# Tuning a minibinder against a putative aldolase

An isoleucine stands out on a helix of this target, a greasy side chain in a patch crowded with charges. The protein is a putative 4-hydroxy-4-methyl-2-oxoglutarate aldolase, and its partner is an 80-residue minibinder. Nothing here was measured: the structures and all effects on binding are computed.

Target sequence: MWKTTDLCDEFENELQICRQPFRSFGKKEQFHGKIATVKVKDDNVLVKEGLQTLPEGTVLVVDGGASTNCALLGDNLAAIAEERKLAGIIVNGYVRDSSELKNINIGILALGTMPNRSVKEGKGERNISLQFGQVEWKPDEYVYVDEDGVIISDKSLHR

Starting binder: LREEFEEVLEMVRQGNVRDMIRAFARLQRLYEEGEDVTADDVAEFIRALEERGAEDDEDFRELKREAEEFREEVRRRAAQ

Predicted complex (target, then binder):
């Protein structure tokens, strides 16, 4: 079983360490996968689209700009992600339905909770590099998450 | 083969709206994995949703619309 601490010790100069103070909302506190990206502003249409179409094992990284205006993810979208076997969802923003999210067996990271829904205008952009947490998130690179942190690598780090 | 489809229908018939959303996500995954999901199968799924009649729920209404769009996509691809 890999740990982010051991990966940092072994690959010190080959990875990025995310500085965002995420909270864990899903049932899995440890997860990893290939990064897919989406950038949105208070609008979760493209978040849903990603969760409905991405390959099994993907980690969807959502840059909501840390906006506190609404939640970008709730139990319905998380249930879709679980059913389609995504590895996890990382939200630079807020979620809702936190008590239900604890029963959803994927990784879910976010900054906190906000009770109201997003708008649904379909604005945003998928499959671009993101910049937050003092790291760059590129599609098809890899993320590793556990209780000690979040690290990113351009290659798979575990056997 | 058809056992997985029957499970999808059962989720719709016995579950809440979240379970119906899971069921649709599973149906789409089966189709994408190459299982023989036909437009008639999707029509049966839509009829199961209609029997539940949760039209007061916004998420249910969106689910129905998405399922109808999916039926047309499956039909269109089968004609190619």
């Amino acid at each position: 079983m890999w740990k982010t601490t051991d990966l940092c010790d072994e690959f010190e100069n080959e990875l990025q360490i995310c500085r965002q103070p995420f909270r864990s909302f899903g049932k899995k506190e440890q997860f990893h996968g290939k990064i897919a990206t989406v950038k949105v502003k208070d609008d979760n249409v493209l978040v849903k689209e990603g969760l409905q179409t991405l390959p099994e094992g993907t980690v969807l990284v959502v840059d909501g700009g840390a906006s506190t205006n609404c939640a970008l993810l709730g139990d319905n979208l998380a249930a879709i992600a679980e059913e389609r076997k995504l590895a996890g969802i990382i939200v630079n923003g807020y979620v809702r339905d936190s008590s239900e999210l604890k029963n959803i067996n994927i990784g879910i990271l976010a900054l906190g909770t906000m009770p109201n829904r997003s708008v649904k205008e379909g604005k945003g952009e998928r499959n671009i590099s993101l910049q937050f947490g003092q790291v760059e998130w590129k599609p098809d690179e890899y993320v590793y998450v556990d209780e000690d942190g979040v690290i990113i690598s351009d290659k798979s780090l575990h056997r | 083969l058809r056992e997985e489809f029957e499970e999808v229908l059962e989720m719709v018939r016995q579950g809440n709206v979240r379970d119906m959303i899971r069921a649709f996500a599973r149906l789409q995954r089966l189709y994408e994995e190459g299982e023989d999901v036909t437009a008639d199968d999707v029509a049966e799924f839509i009829r199961a949703l209609e029997e539940r009649g949760a039209e007061d729920d916004e998420d249910f209404r969106e689910l129905k619309r998405e399922a109808e769009e999916f039926r047309e996509e499956v039909r269109r691809r089968a004609a190619q």

The binder's second helix lies along the target stretch from Asp75 to Arg84, which includes that isoleucine, Ile80. Its fourth helix offers acidic side chains to target Lys48, Arg117 and Lys120. All edits are to the binder, and each mutant is built on and compared with the working design, meaning the best so far.

## Valine 12 to isoleucine, glutamate 50 to serine, phenylalanine 70 to tyrosine

These residues sit in helices 1, 3 and 4, and none keeps contact with the target. Predicted binding is essentially unchanged. The replacements also stay off the interface, although binder Glu62 loses its salt bridge to target Lys120. The edits are not kept.

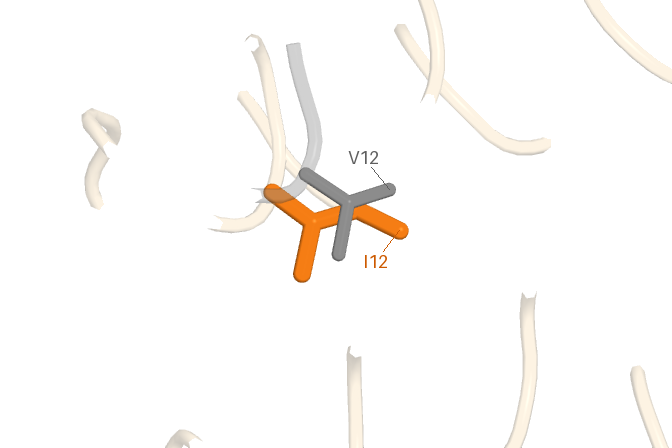
Valine 12 to isoleucine, with the old side chain gray and the new one orange; target residues, blue in close-ups, are too distant to appear here. Here and below, any dashes link polar atoms that lie close in one sampled model; the text follows the consensus of the predictions, so the two can differ.

## Arginine 29 to leucine

Arg29, in helix 2, forms a salt bridge with target Glu83 and hydrogen bonds to its backbone, but also lies near positively charged target Lys85. The mutant is expected to be a stronger binder and becomes the working design. Leu29 rests against target Arg84, while binder Glu62 loses its bridge to Lys120. Nonpolar packing and relief from charge repulsion probably outweigh the polar contacts given up.

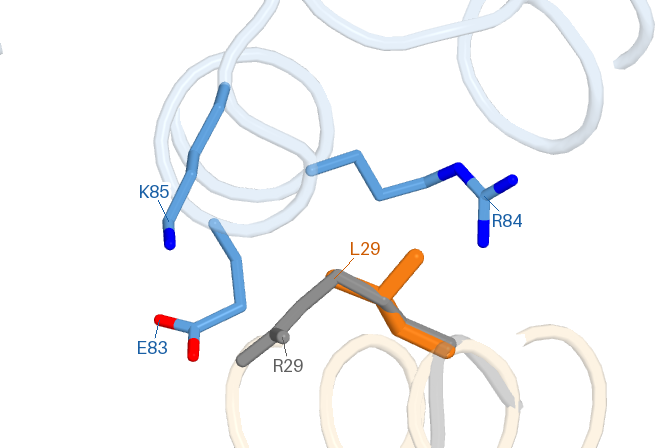
Arginine 29 to leucine, beside target Glu83, Arg84 and Lys85.

## Arginine 26 to glycine, glutamine 28 to phenylalanine, aspartate 59 to lysine

In helix 2, Arg26 packs and pairs with target Glu83, and Gln28 grazes Arg84. In helix 4, Asp59 hydrogen bonds to target Asn76 and pairs with Arg117. The calculation strongly disfavors this mutant. It finds no reliable binding arrangement. Glycine may weaken the helix and lysine may repel Arg117, but their effects cannot be separated here.

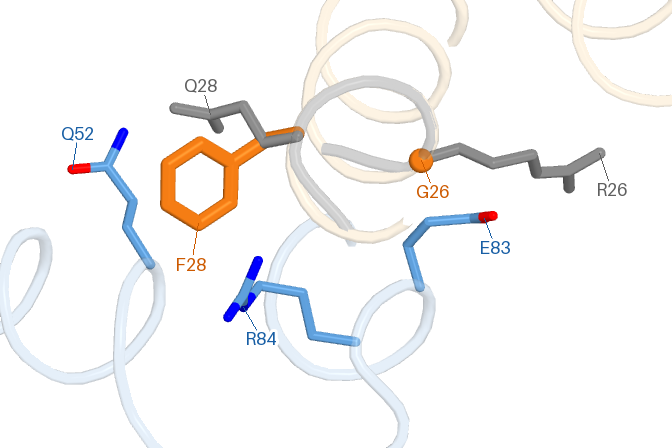
Arginine 26 to glycine and glutamine 28 to phenylalanine, overlaid on the earlier pose near target Gln52, Glu83 and Arg84.

## Phenylalanine 5 to leucine

Phe5, in helix 1, has no lasting contact with the target. Predicted binding stays about level. Leucine makes none either, which probably explains the indifference, and Phe5 stays.

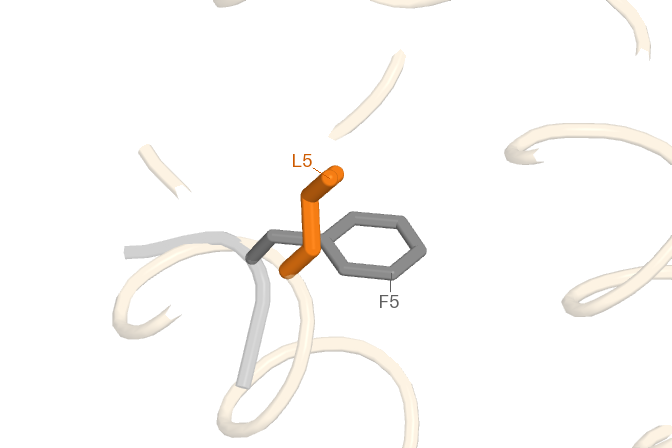
Phenylalanine 5 to leucine, with no target residue close enough to draw.

## Arginine 18 to tyrosine, arginine 26 to phenylalanine, leucine 29 to valine

Along helix 2, Arg18 lies against target Asp75 and Ala79, pairing with the aspartate. Arg26 pairs with target Glu83, and Leu29 touches Arg84. Predicted binding is greatly reduced, and the binder cannot be placed with confidence. Aromatic rings cannot replace the arginines' salt bridges, a plausible cause, though the shorter valine may contribute.

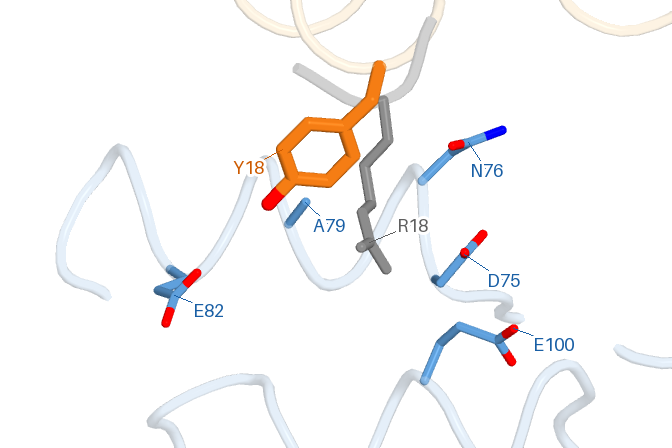
Arginine 18 to tyrosine, with target Asp75, Asn76, Ala79, Glu82 and Glu100.

## Arginine 22 to methionine

In the working design, Arg22 of helix 2 touches target Ala79 and forms salt bridges with Glu82 and Glu83. This mutant is expected to be a much weaker binder. Methionine keeps the Ala79 contact without the bridges, so it may leave a long nonpolar chain beside acids it cannot compensate.

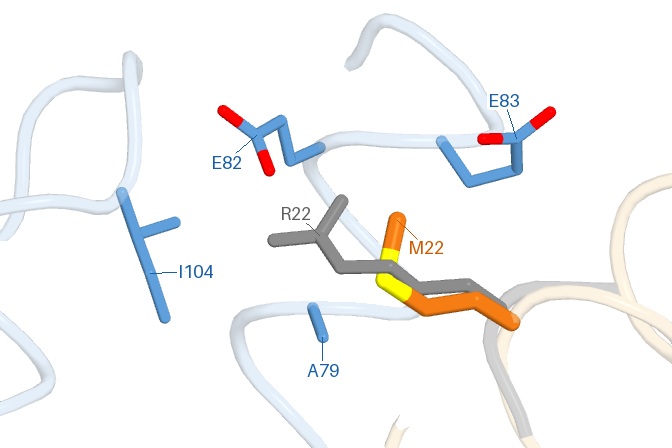
Arginine 22 to methionine, near target Ala79, Glu82, Glu83 and Ile104.

## Arginine 22 to alanine

The same arginine, with its contacts to target Ala79, Glu82 and Glu83, now shrinks to a methyl group. Predicted binding is improved, and Ala22 joins the working design. Alanine only brushes Ala79 and Glu83, so the salt bridges are dispensable and their loss alone cannot explain the methionine result. Perhaps bulk carries a cost here that arginine's charge partly repays and alanine avoids.

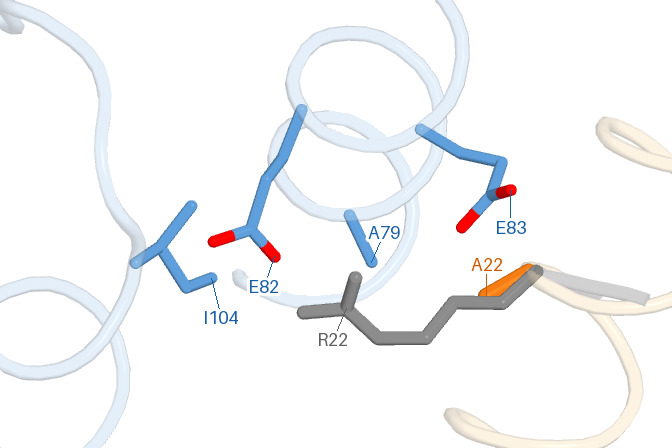
Arginine 22 to alanine, near target Ala79, Glu82, Glu83 and Ile104.

## Glutamate 4 to glutamine

Glu4 sits in helix 1, off the interface. The calculation shows no real preference, so the glutamate remains. Glutamine finds no target partner either, suggesting that this charge matters little.

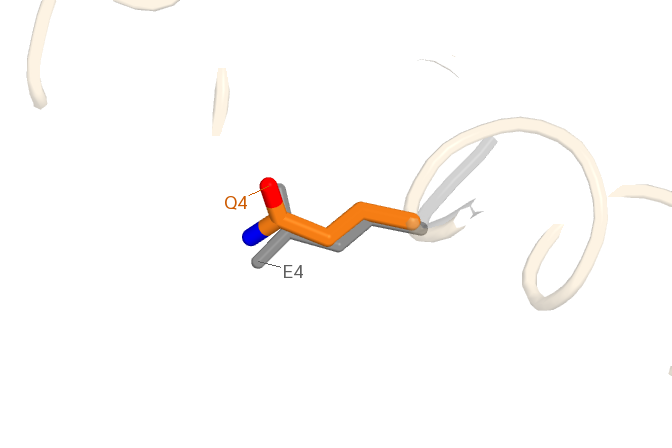
Glutamate 4 to glutamine, with no target residue in range.

## Glutamate 4 to glutamine, alanine 25 to threonine, glutamate 51 to arginine

Ala25, in helix 2, nestles against target Ile80 and Glu83, whereas Glu4 and Glu51 (helix 3) make no regular contact. Predicted binding falls sharply, leaving no trustworthy pose. The glutamine edit is neutral alone, so suspicion falls on the others. Branched threonine may crowd the spot that alanine fits, but an effect of Arg51 is not excluded.

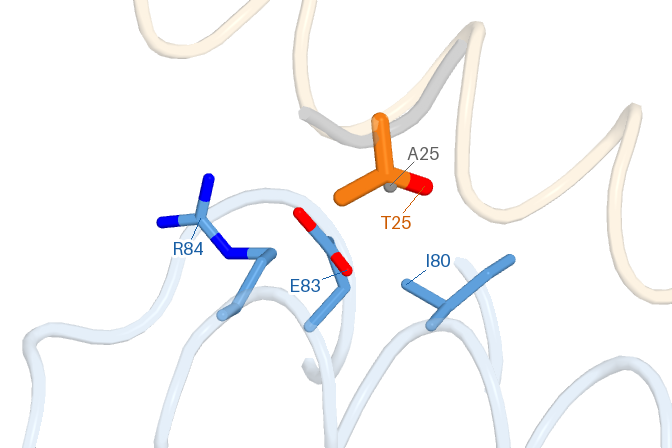
Alanine 25 to threonine, with target Ile80, Glu83 and Arg84.

## Isoleucine 21 to threonine

Ile21, in helix 2, presses against target Asn76 and Ile80. The edit is heavily disfavored by the calculation. Thr21 retains only the Ile80 contact, and binder Arg18 loses its bridge to Asp75. Binder Glu58 gains a bridge to Arg117 and Asp59 now packs against Asn76, apparently too little to offset a looser second helix.

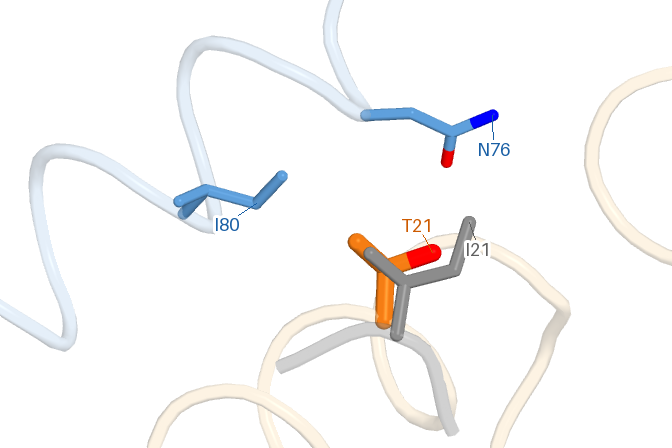
Isoleucine 21 to threonine, facing target Asn76 and Ile80.

## Isoleucine 21 to threonine, glutamate 55 to tyrosine, glutamate 66 to aspartate

Ile21 again starts against target Asn76 and Ile80. Glu55 lies in a loop without a target partner, and Glu66, in helix 4, pairs with target Lys48. This combination is favored by the calculation, and all three edits enter the working design.

Thr21 now touches Asn76 and Ile80 and hydrogen bonds to Asn76. Asp66 keeps the Lys48 bridge and adds a hydrogen bond to target Gln52, while Tyr55 stays off the interface. Binder Glu58 packs and pairs with Arg117, and Asp59 trades its Asn76 hydrogen bond for packing. Since threonine alone is disfavored, one or both companion edits must change the balance. The shorter Asp66 might seat the binder so that threonine's hydroxyl finds a partner, but no mutant isolates it.

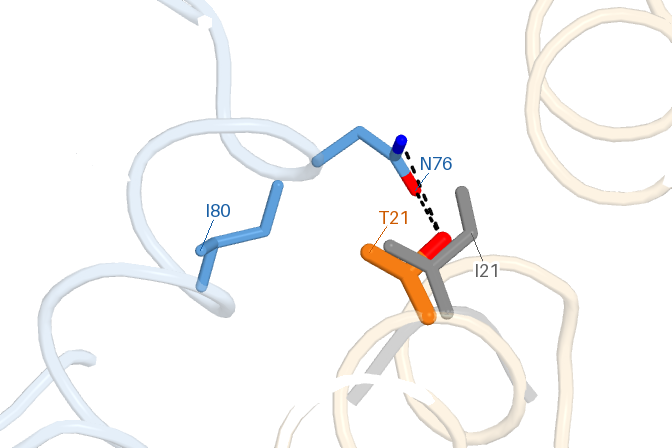
Isoleucine 21 to threonine in the triple mutant, with target Asn76 and Ile80.

## Aspartate 59 to alanine

Asp59 now leans on target Asn76 and forms a salt bridge with Arg117. Predicted binding is much reduced. Alanine loses the bridge and scarcely reaches Asn76, and the hydrogen bonds from binder Thr21 to Asn76 and Asp66 to Gln52 disappear too. The aspartate seems to hold a wider part of the interface in register.

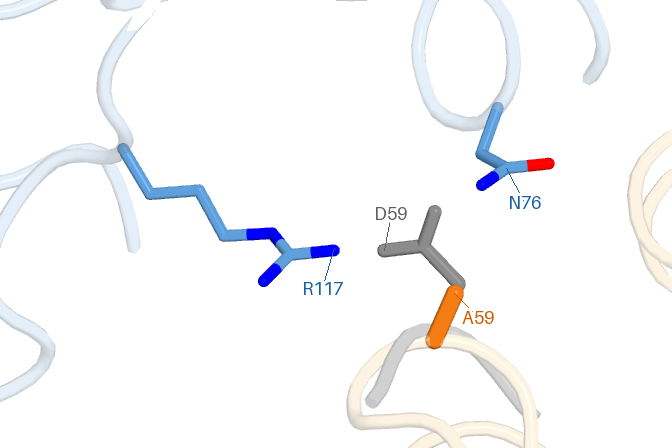
Aspartate 59 to alanine, beside target Asn76 and Arg117.

## Aspartate 19 to alanine

Asp19 belongs to helix 2 but does not engage the target. The mutant is expected to bind about as well as the working design and is not adopted. Alanine makes no contact either, so even this interface helix appears to have a tolerant position.

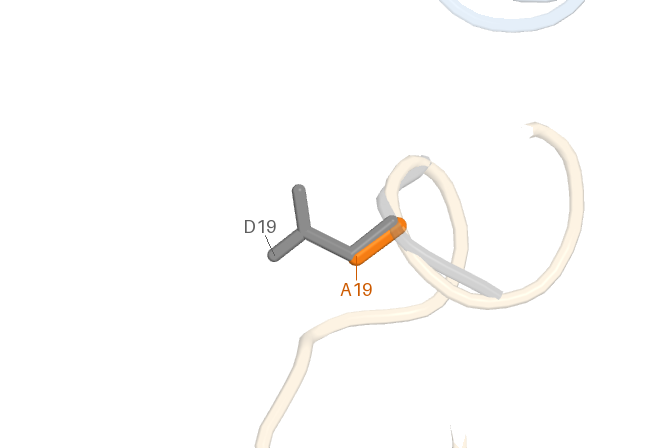
Aspartate 19 to alanine, with no target residue near enough to show.

## Alanine 25 to glycine, leucine 29 to isoleucine, glutamate 62 to methionine

Ala25 touches target Glu83 and Leu29 touches Arg84. Glu62, in helix 4, bridges target Lys48 and Lys120 and lies against the latter. A far weaker binder is predicted, with no dependable docking. Lost charge pairing, glycine's flexibility and isoleucine's different branching could each contribute.

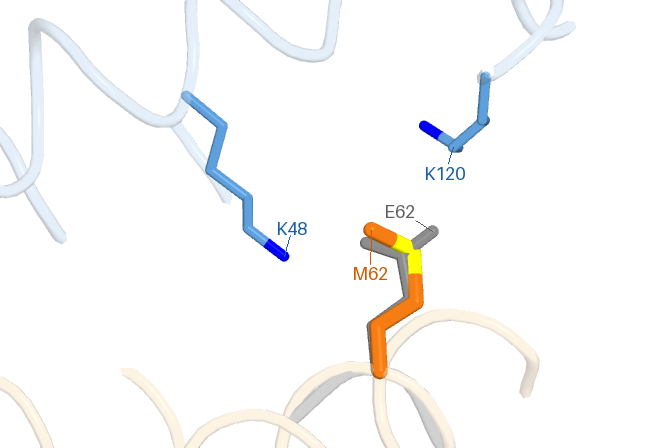
Glutamate 62 to methionine, overlaid on the earlier pose with target Lys48 and Lys120.

## Aspartate 59 to lysine

This edit reverses the charge of Asp59, which contacts target Asn76 and Arg117. The calculation strongly disfavors it and settles on no clear pose. Repulsion from Arg117 probably compounds the loss of the salt bridge. This edit could also have been enough to sink the earlier triple mutant containing it.

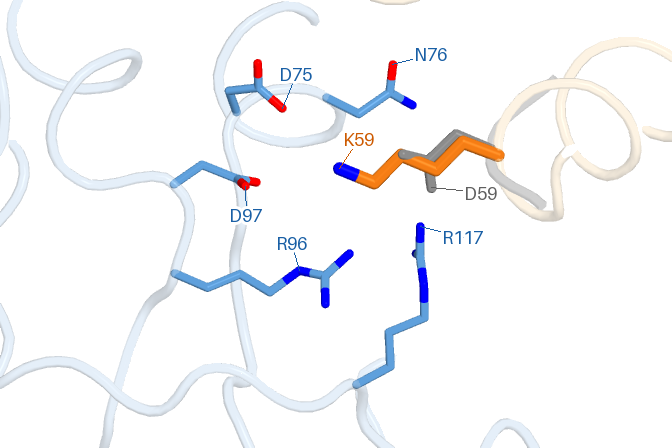
Aspartate 59 to lysine, overlaid on the earlier pose among target Asp75, Asn76, Arg96, Asp97 and Arg117.

## Threonine 21 to valine, glutamate 58 to aspartate, aspartate 59 to glutamate

Thr21 contacts target Asn76 and Ile80. Glu58 and Asp59 pair with target Arg117, and Asp59 also touches Asn76. Predicted binding drops steeply.

The binder shifts: Val21 touches only Ile80 and Asp58 loses hold of the target, although Glu59 bridges Arg117 and hydrogen bonds to Asn76. Binder Glu62 loses its Lys120 bridge, and Asp66 its Gln52 hydrogen bond. Every charge is preserved, so side-chain reach or the missing hydroxyl is the likely issue.

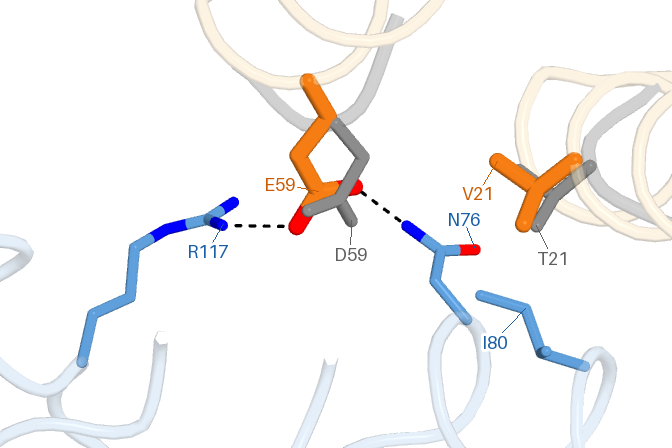
Threonine 21 to valine and aspartate 59 to glutamate, with target Asn76, Ile80 and Arg117.

## Leucine 29 to tryptophan

Leu29 rests on target Arg84. With tryptophan there, the design is expected to be a much weaker binder. No convincing complex emerges, so contacts cannot explain the result, but the large indole ring may not fit where leucine does.

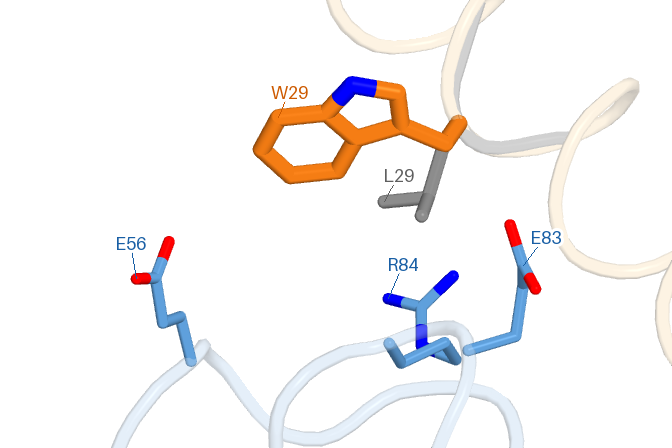
Leucine 29 to tryptophan, overlaid on the earlier pose near target Glu56, Glu83 and Arg84.

## Glutamate 62 to histidine

Glu62 pairs with target Lys48 and Lys120. Predicted binding is severely reduced, and the binder's placement becomes uncertain. A mostly neutral imidazole is probably a poor substitute for a carboxylate between lysines, a reading that also fits the mutant carrying methionine here.

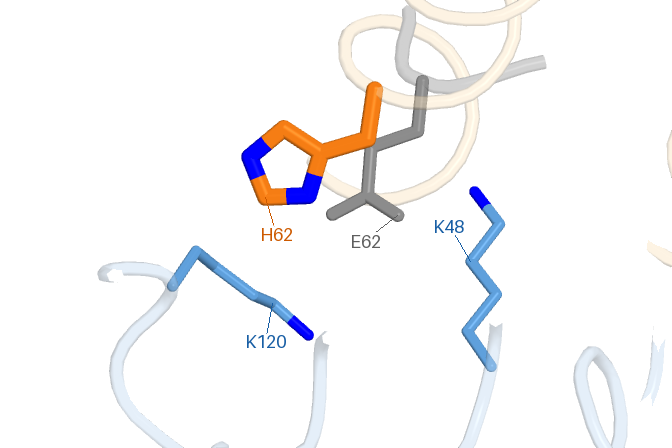
Glutamate 62 to histidine, with target Lys48 and Lys120.

## Asparagine 16 to serine, threonine 21 to isoleucine, leucine 29 to arginine

Asn16 is a loop residue off the interface. The other edits restore starting residues where Thr21 meets target Asn76 and Ile80 and Leu29 meets Arg84. The mutant is strongly disfavored by the calculation.

Ser16 makes no steady contact, Ile21 packs without the hydrogen bond, and Arg29 regains Glu83 along with its closeness to Lys85. Binder Glu58 lets go of Arg117, Asp59 returns to hydrogen bonding with Asn76, and Ala25 touches Arg84. Undoing earlier gains likely explains the drop, though no single edit can be blamed.

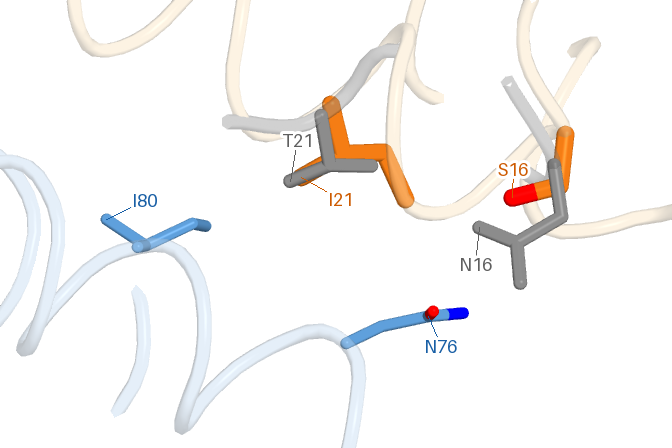
Threonine 21 to isoleucine and asparagine 16 to serine, with target Asn76 and Ile80.

## The resulting design

The best design is the mutant that introduces Thr21, Tyr55 and Asp66 together, on top of Leu29 and Ala22. Its predicted binding is far better than that of the starting binder, and its interface is modelled with confidence.

Final binder: LREEFEEVLEMVRQGNVRDMTAAFARLQLLYEEGEDVTADDVAEFIRALEERGAYDDEDFRELKRDAEEFREEVRRRAAQ

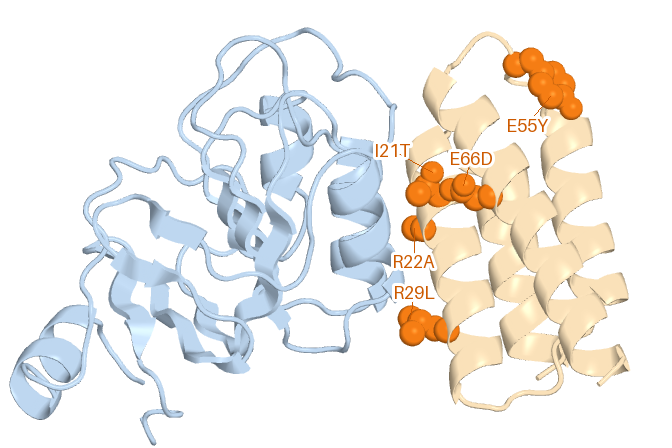
The whole final complex, with the target pale blue, the binder pale orange and side chains that differ from the start as orange spheres.

## What this target wants from a binder

On helix 4, the predictions favor carboxylates of the proper reach: Glu58 and Asp59 toward target Arg117, Glu62 between Lys48 and Lys120, and Asp66 toward Lys48 and Gln52. The evidence is firmest at positions 59 and 62, where single edits removing the acid sharply reduce predicted binding.

On helix 2, they favor alanine at 22 and leucine at 29, even though arginine offers salt bridges at each. Threonine at 21 is favored only alongside Tyr55 and Asp66, where it hydrogen bonds to target Asn76; without those edits, isoleucine is preferred. The predictions also support keeping Ala25, and Arg18 and Arg26 opposite target Asp75 and Glu83, although these are changed only in combinations. Binder Glu32 pairs with Arg84 but is untested.

The calculation disfavors methionine at 22, tryptophan at 29 and a positive charge facing target Arg117, while mutants confined to positions off the interface make little difference. Overall, it favors compact side chains against the Ile80 helix, with well-placed charge pairs around them.